Q: The target is a bacterial 5-carboxymethyl-2-hydroxymuconate isomerase, with this sequence: MPHIIVEYQEELADDEKVDVVLRTVHQSIADSGLFKANQIKTRAYPFRGFTNAGGSNPYIHIQARIKSGRNADNKKRLGEVILSGLTTLHIPASVITVEIIDMDRDSYGKYETK

The starting binder is a 66-residue minibinder: NPELEPQRFVLPSGKVIHRSAAELRARLAAARRKVAEDPGATELDRQYAALLESLVAEAEERLRRQ

A model of the two together, with the target as the first chain:
Amino acid sequence: MPHIIVEYQEELADDEKVDVVLRTVHQSIADSGLFKANQIKTRAYPFRGFTNAGGSNPYIHIQARIKSGRNADNKKRLGEVILSGLTTLHIPASVITVEIIDMDRDSYGKYETK
Amino acid sequence: NPELEPQRFVLPSGKVIHRSAAELRARLAAARRKVAEDPGATELDRQYAALLESLVAEAEERLRRQ
């Protein structure tokens, strides 16, 4: 149920590098015990046009969308787990940010195919 | 020229990509230079090179079987 969306400046990674990044994020969250591995969805979106403090330093921003109801300490820990996992890769981004976003638990919909 | 024809690969995440053997070798050569020569090379660069090595090995095995 957590949706991890990695927005990255396109020159930081090709498809093969993105594969490494997404697997690292998945594994870091799974190893934390905050979510079961089968609940975790990760995806990545390259962006071409950008600014960073008015300049051109490439960056990564991560939206971690989870169903509401987790306390502040759990949400902070999730962000730390994601950043710590990516730190092991030493990605040459000037900054990596993570935002934890509550999705409305009562309206969250899901359909699974068999 | 079979070295220029795209082959289908499934990355460890399950994503399907299409790359020729020639393209994979060129990417691997660049990745190896980065790891060997750039003092700013990262763990991502090393894991990327390792993945490319496995893809090149697979591509070359397929060509050898032809």
């Amino acid at each position: 149920m957590p949706h991890i969306i990695v927005e990255y400046q396109e020159e930081l990674a090709d498809d093969e590098k993105v594969d490494v990044v997404l697997r690292t994020v998945h594994q870091s969250i799974a190893d934390s015990g905050l979510f079961k591995a089968n609940q975790i969805k990760t995806r990545a979106y390259p962006f071409r046009g950008f600014t960073n403090a008015g300049g051109s330093n490439p960056y990564i921003h991560i939206q971690a969308r989870i169903k509401s109801g987790r306390n502040a300490d759990n949400k902070k820990r999730l962000g730390e787990v994601i950043l710590s996992g990516l730190t092991t890769l030493h990605i040459p981004a000037s900054v990596i940010t993570v935002e934890i976003i509550d999705m409305d638990r009562d309206s969250y919909g899901k359909y699974e195919t068999k | 020229n079979p070295e220029l024809e795209p082959q289908r690969f499934v990355l460890p995440s399950g994503k399907v990509i299409h790359r020729s053997a020639a393209e994979l070798r060129a990417r691997l050569a660049a990745a190896r230079r980065k790891v060997a020569e750039d003092p700013g090379a990262t763990e991502l660069d090393r894991q990327y090179a390792a993945l490319l090595e496995s893809l090149v090995a697979e591509a070359e095995e397929r060509l050898r079987r032809q």

Where do they meet?

A: The binder's strands and helices cover a charged stretch of the target from Asp14 to Arg23, along with a greasier patch formed by the target's Val20, Leu89 and Ile91. All structures and binding effects here are computed predictions, not measurements.

Q: The first round is L52V. In the binder's second helix, Leu52 grazes the target's Glu16. Would swapping the starting baseline for this variant improve binding?

A: No, it is a predicted setback, with no reliable binding pose. So faint a contact hardly explains that, though β-branched valine may suit the helix less well.

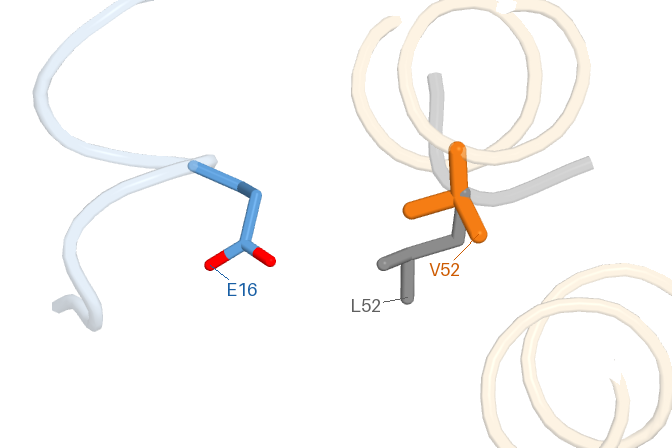
L52V beside the target's Glu16, with the old side chain gray, the new one orange and target residues blue. These views use one predicted model apiece and draw its polar contacts as dashes; the text goes by what most predictions agree on, which may be fewer bonds.

Q: Next come L11I and L44R. The binder's first-strand Leu11 touches target Glu16 and Asp19, while its second-helix Leu44 lies against target Lys17, Val20, Leu89 and Ile91. Would they make the binder better?

A: Probably not; it looks worse, and the pose is uncertain. Arginine would bring charge into a greasy patch beside a lysine, but either change could be responsible.

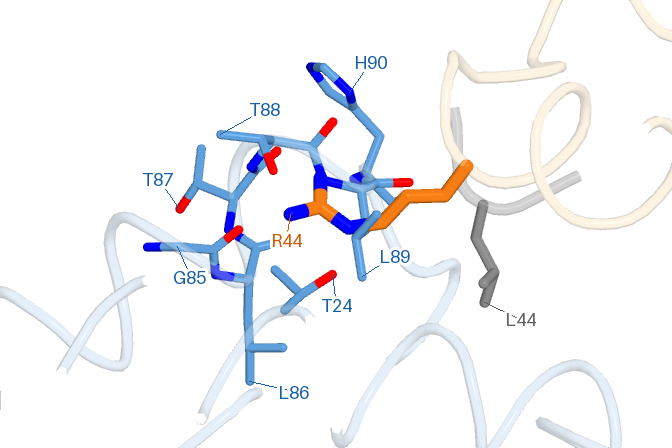
L44R, laid onto the earlier pose, near target residues including Thr88, Leu89 and His90.

Q: The binder's second-strand Arg19 forms a salt bridge with target Glu16, and Glu43, opening its second helix, touches target Thr88 and Leu89. What happens to affinity with R19K and E43W?

A: Predicted affinity falls, and no dependable pose emerges. Lysine's shorter reach or tryptophan's bulk might be the cause.

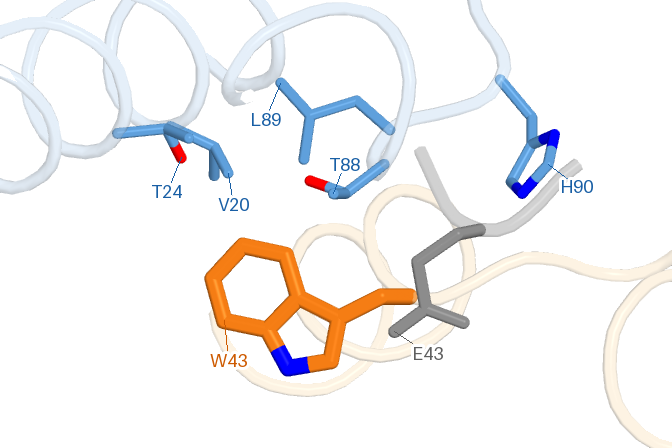
E43W near the target's Thr88, Leu89 and His90.

Q: The binder's second-helix Leu55 only brushes target Glu16. Does L55P retain, exceed or fall short of the baseline's binding?

A: It retains it in the prediction, and is not kept. Pro55 has no lasting target contact, and contacts elsewhere reshuffle. Proline usually disrupts helices, so this position probably matters little to the interface.

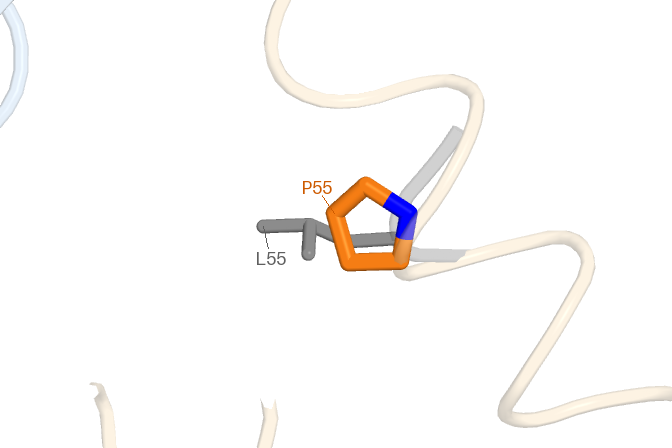
L55P, with the old binder laid onto the new pose and no target residue close enough to draw.

Q: The binder's loop residue Pro12 rests against target Arg23. Is P12R a help, a hindrance or neither?

A: A predicted hindrance, leaving the pose in doubt. It likely sets two positive charges together and loosens the loop.

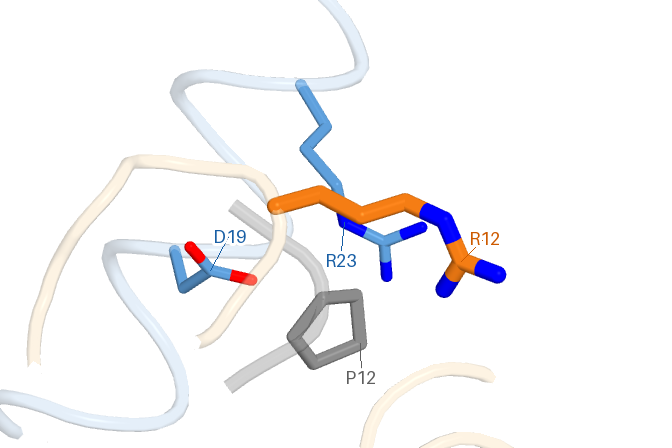
P12R near the target's Asp19 and Arg23.

Q: The binder's Leu44 sits in the greasy patch and shares a backbone hydrogen bond with target Leu89. With L44W, would binding get stronger?

A: Yes, it is predicted to get much stronger, and this becomes the baseline. Trp44 keeps those contacts, reaches the target's Leu12, Ala13, Val21 and Pro92, and hydrogen-bonds to the backbone of target Lys17. The larger ring seems to fill space that leucine leaves empty, while its NH offers a donor that leucine's side chain lacks.

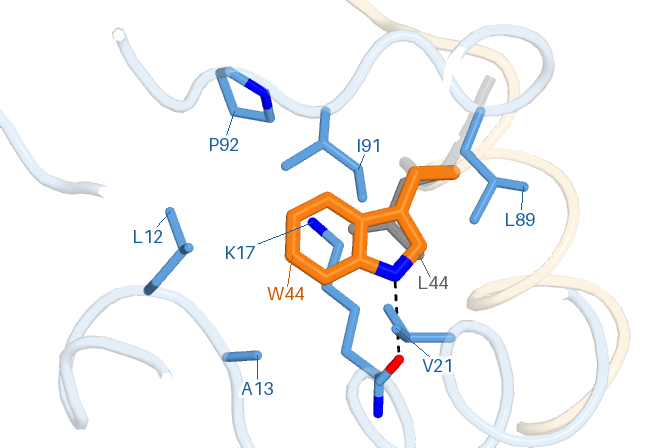
L44W among the target's Leu12, Ala13, Lys17, Val21, Leu89, Ile91 and Pro92.

Q: In the loop before the binder's second helix, Thr42 touches target His90. Would T42N improve on the baseline?

A: No, the prediction is a setback. Asn42 keeps the contact and adds a hydrogen bond to His90's backbone, so contacts don't explain the loss. Threonine may support the start of the helix better.

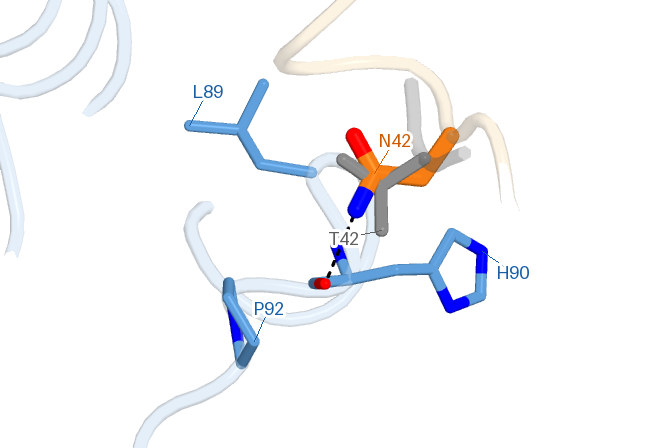
T42N near the target's Leu89, His90 and Pro92.

Q: The binder's loop residue Ser13 hydrogen-bonds to target Asp19 through both backbone and side chain, and its Glu43 touches target Thr88 and Leu89. Would S13H with E43M make it better?

A: Probably not; it looks worse. His13 reaches target Leu22 and Arg23 but keeps only the backbone bond, while Met43 loses target Thr88. Losing serine's hydroxyl bond is a plausible, unisolated cause.

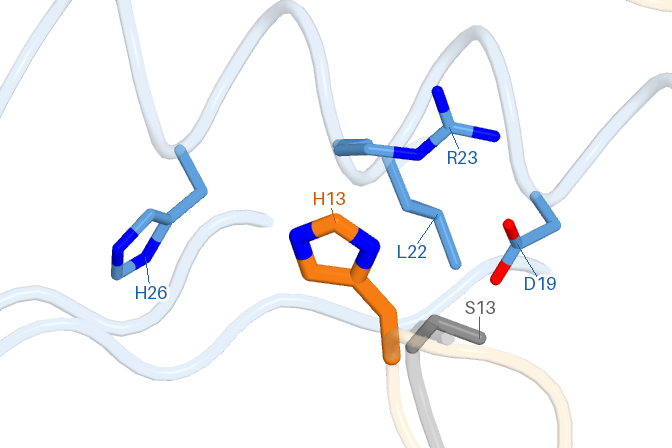
S13H near the target's Asp19, Leu22, Arg23 and His26.

Q: The binder's second-strand Lys15 touches target Asp15, and its Trp44 occupies the greasy patch. What do K15Y and W44L do to affinity?

A: Predicted affinity falls sharply, with no trustworthy pose. Giving up tryptophan's gain probably accounts for much of that, though Tyr15 may contribute.

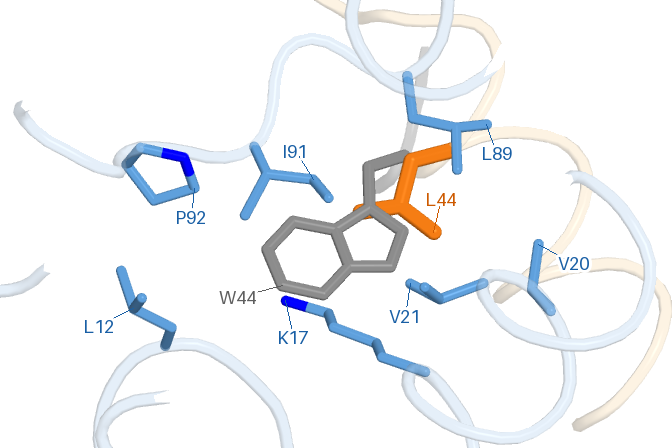
W44L amid the target's Lys17, Val20, Val21, Leu89 and Ile91.

Q: Now take E43P, replacing the binder glutamate that meets target Thr88 and Leu89. Does it match, exceed or fall short of the baseline?

A: It roughly matches it in the prediction, so the baseline stays. Pro43 trades target Thr88 for His90. Proline often fits a helix's first turn, which may explain the tolerance.

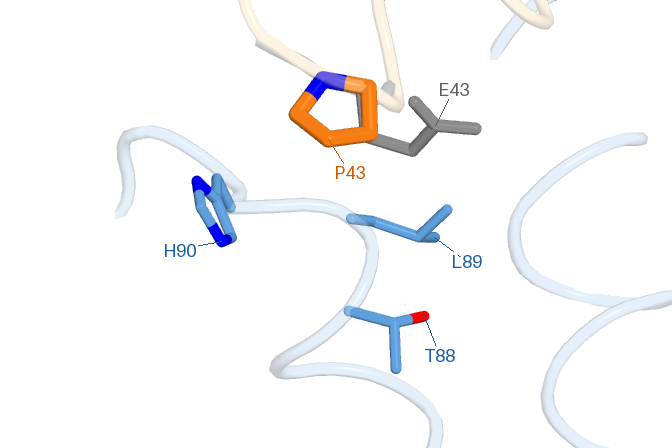
E43P beside the target's Thr88, Leu89 and His90.

Q: The binder's second-helix Tyr48 hydrogen-bonds to target Asp14 and lies against Asp14, Glu16 and Lys17. What is your verdict on Y48H?

A: A large predicted hindrance. His48 keeps the hydrogen bond but otherwise loses its fit against Asp14, and the binder's Leu11 and Ile17 leave target Glu16. Histidine may be too short to cover this surface.

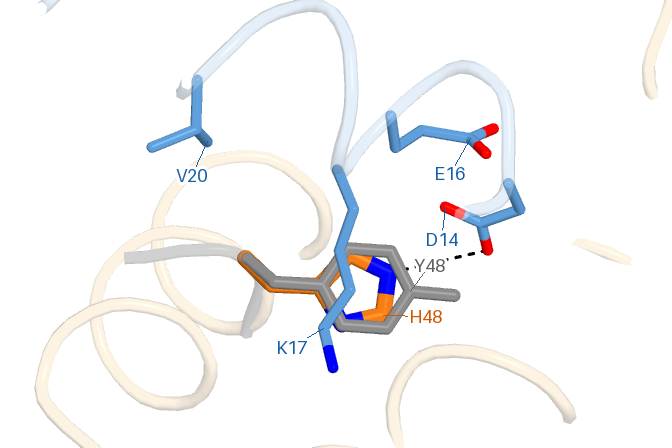
Y48H near the target's Asp14, Glu16 and Lys17.

Q: Suppose the binder carries W44L and Y48R, replacing the tryptophan in the greasy patch and the tyrosine on target Asp14. Would binding strengthen?

A: No, predicted binding stays about the same, and neither is kept. Leu44 loses tryptophan's extra contacts, while Arg48 forms a salt bridge with target Asp14 and still lies along Glu16 and Lys17. Since leucine alone fares much worse than tryptophan, arginine probably compensates.

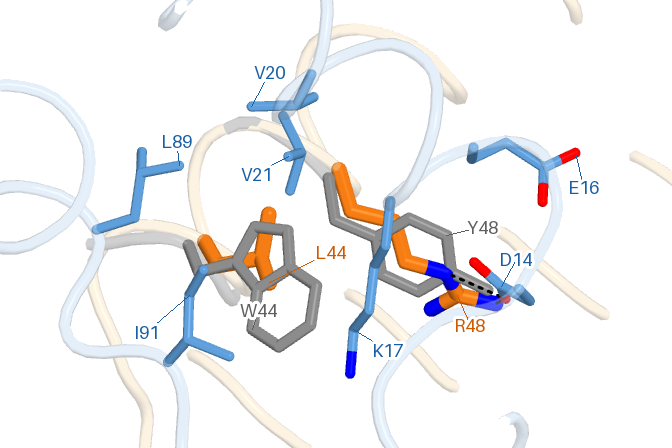
W44L and Y48R near the target's Asp14, Glu16, Lys17, Val20, Leu89 and Ile91.

Q: Would E43P with Y48R, replacing the binder's contacts with target Thr88 and Leu89 and with Asp14 respectively, improve on the baseline?

A: Yes, a predicted improvement, and both carry forward. Pro43 meets target Leu89 and His90, Arg48 pairs with target Asp14, and the binder's Lys15 and Arg19 gain salt bridges to target Asp15. E43P alone is neutral, which points to arginine's long, positive side chain suiting this acidic stretch.

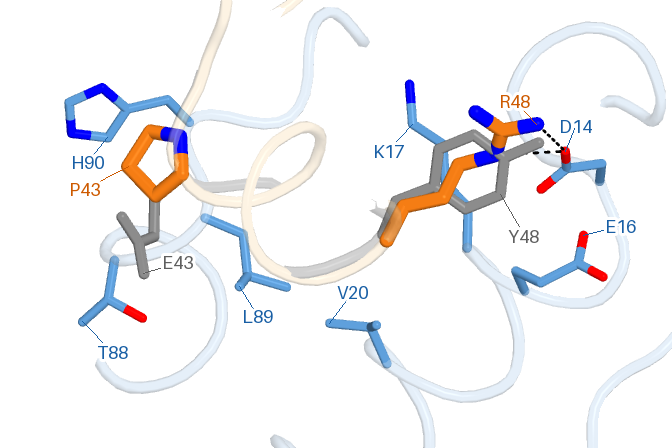
Y48R and E43P near the target's Asp14, Glu16, Lys17, Thr88, Leu89 and His90.

Q: The binder's Thr42 touches target His90, and its Leu55 skims target Glu16. Would T42L with L55N make it better?

A: Probably not; it looks far worse. Leu42 contacts target Pro92 instead of His90, and Asn55 has no stable target contact. The earlier single changes make losing threonine the likelier cause, though this pair cannot settle it.

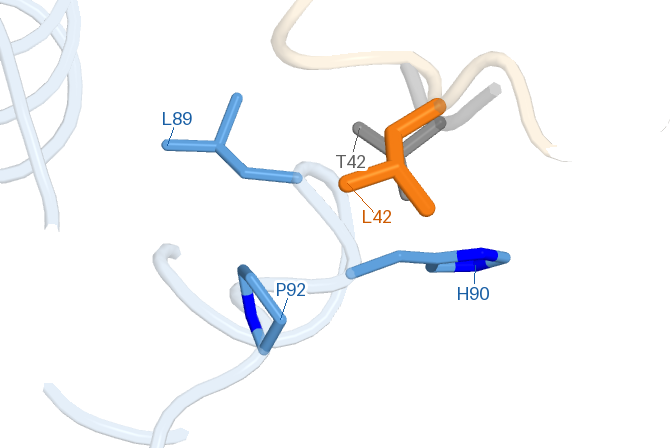
T42L near the target's Leu89, His90 and Pro92.

Q: The binder's first-strand Phe9 has no lasting target contact, and its Lys15 now pairs with target Asp15. What happens to affinity with F9I and K15M?

A: Predicted affinity rises greatly, and both join the baseline. Met15 gives up the salt bridge but touches target Val18 as well as Asp15, while Ile9 stays off the interface. Methionine's nonpolar contact may outweigh an exposed charge pair, or isoleucine may steady the strand; neither is tested alone.

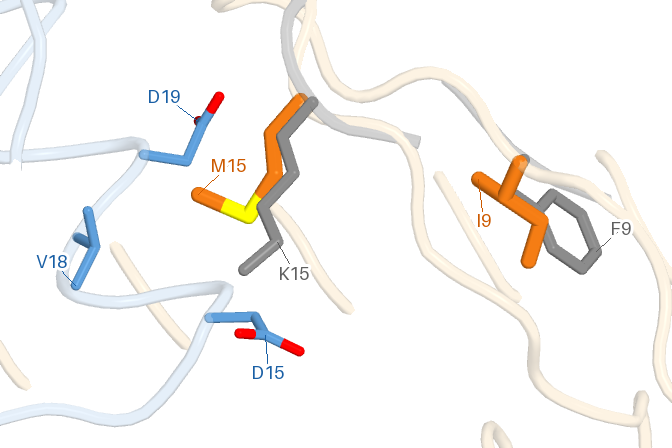
K15M and F9I, with the target's Asp15, Val18 and Asp19.

Q: The binder's first-helix Arg27 forms salt bridges with target Asp14 and Glu16, and its Arg48 with Asp14. Do R27K and R48K retain, exceed or fall short of the baseline's binding?

A: They are predicted to retain it, and the arginines stay. Both lysines preserve those bridges, although the binder's Arg19 loses its bridge to target Glu16. Positive charge with enough reach appears sufficient here.

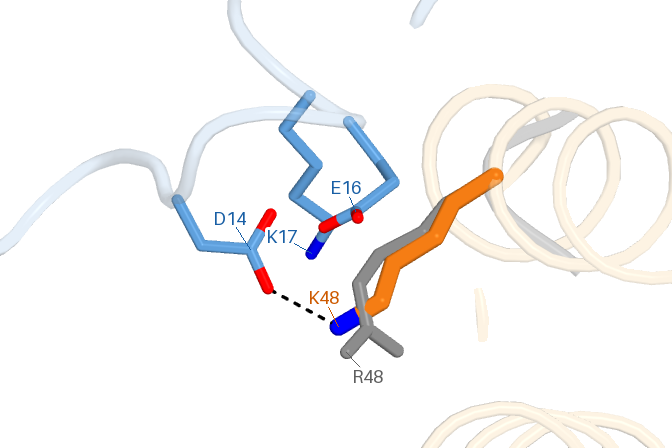
R48K near the target's Asp14, Glu16 and Lys17.

Q: The binder's Pro12 rests on target Arg23, and its Leu52 now lies against target Glu16. Are P12R and L52H a help, a hindrance or neither?

A: A large predicted hindrance. Arg12 puts its charge close to target Arg23, His52 still touches Glu16, and the binder's Arg48 loses Glu16. Repulsion fits the earlier P12R result, but histidine may add to the loss.

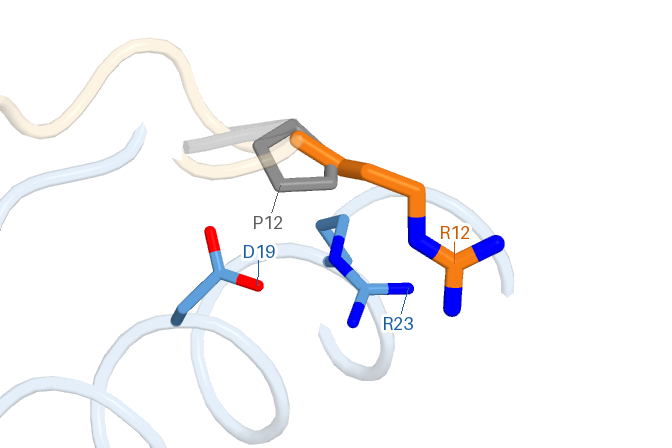
P12R beside the target's Asp19 and Arg23.

Q: Which design is best overall?

A: The one carrying F9I, K15M, E43P, L44W and Y48R, with a confidently modelled interface and far better predicted binding than the start: NPELEPQRIVLPSGMVIHRSAAELRARLAAARRKVAEDPGATPWDRQRAALLESLVAEAEERLRRQ

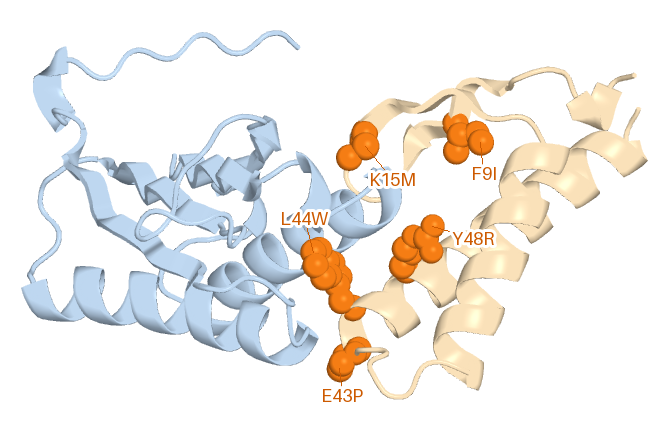
The final complex, with the target pale blue, the binder pale orange and side chains that differ from the start as orange spheres.

Q: What does this target want from a binder?

A: The predictions favor tryptophan at binder position 44, filling the target's greasy patch and bonding to its Lys17 backbone. They favor long, positive side chains at binder positions 19, 27 and 48, facing the target's Asp14, Asp15 and Glu16; lysine serves as well as arginine at 27 and 48. Methionine at binder position 15, against target Val18, looks favorable alongside Ile9.

Around that core, they favor keeping the binder's Ser13 for hydrogen bonds to target Asp19, along with its Pro12, Thr42 and Leu52, while position 43 accepts proline. They disfavor positive charge facing target Arg23, histidine at binder position 48, and a smaller or, less certainly, charged residue at 44.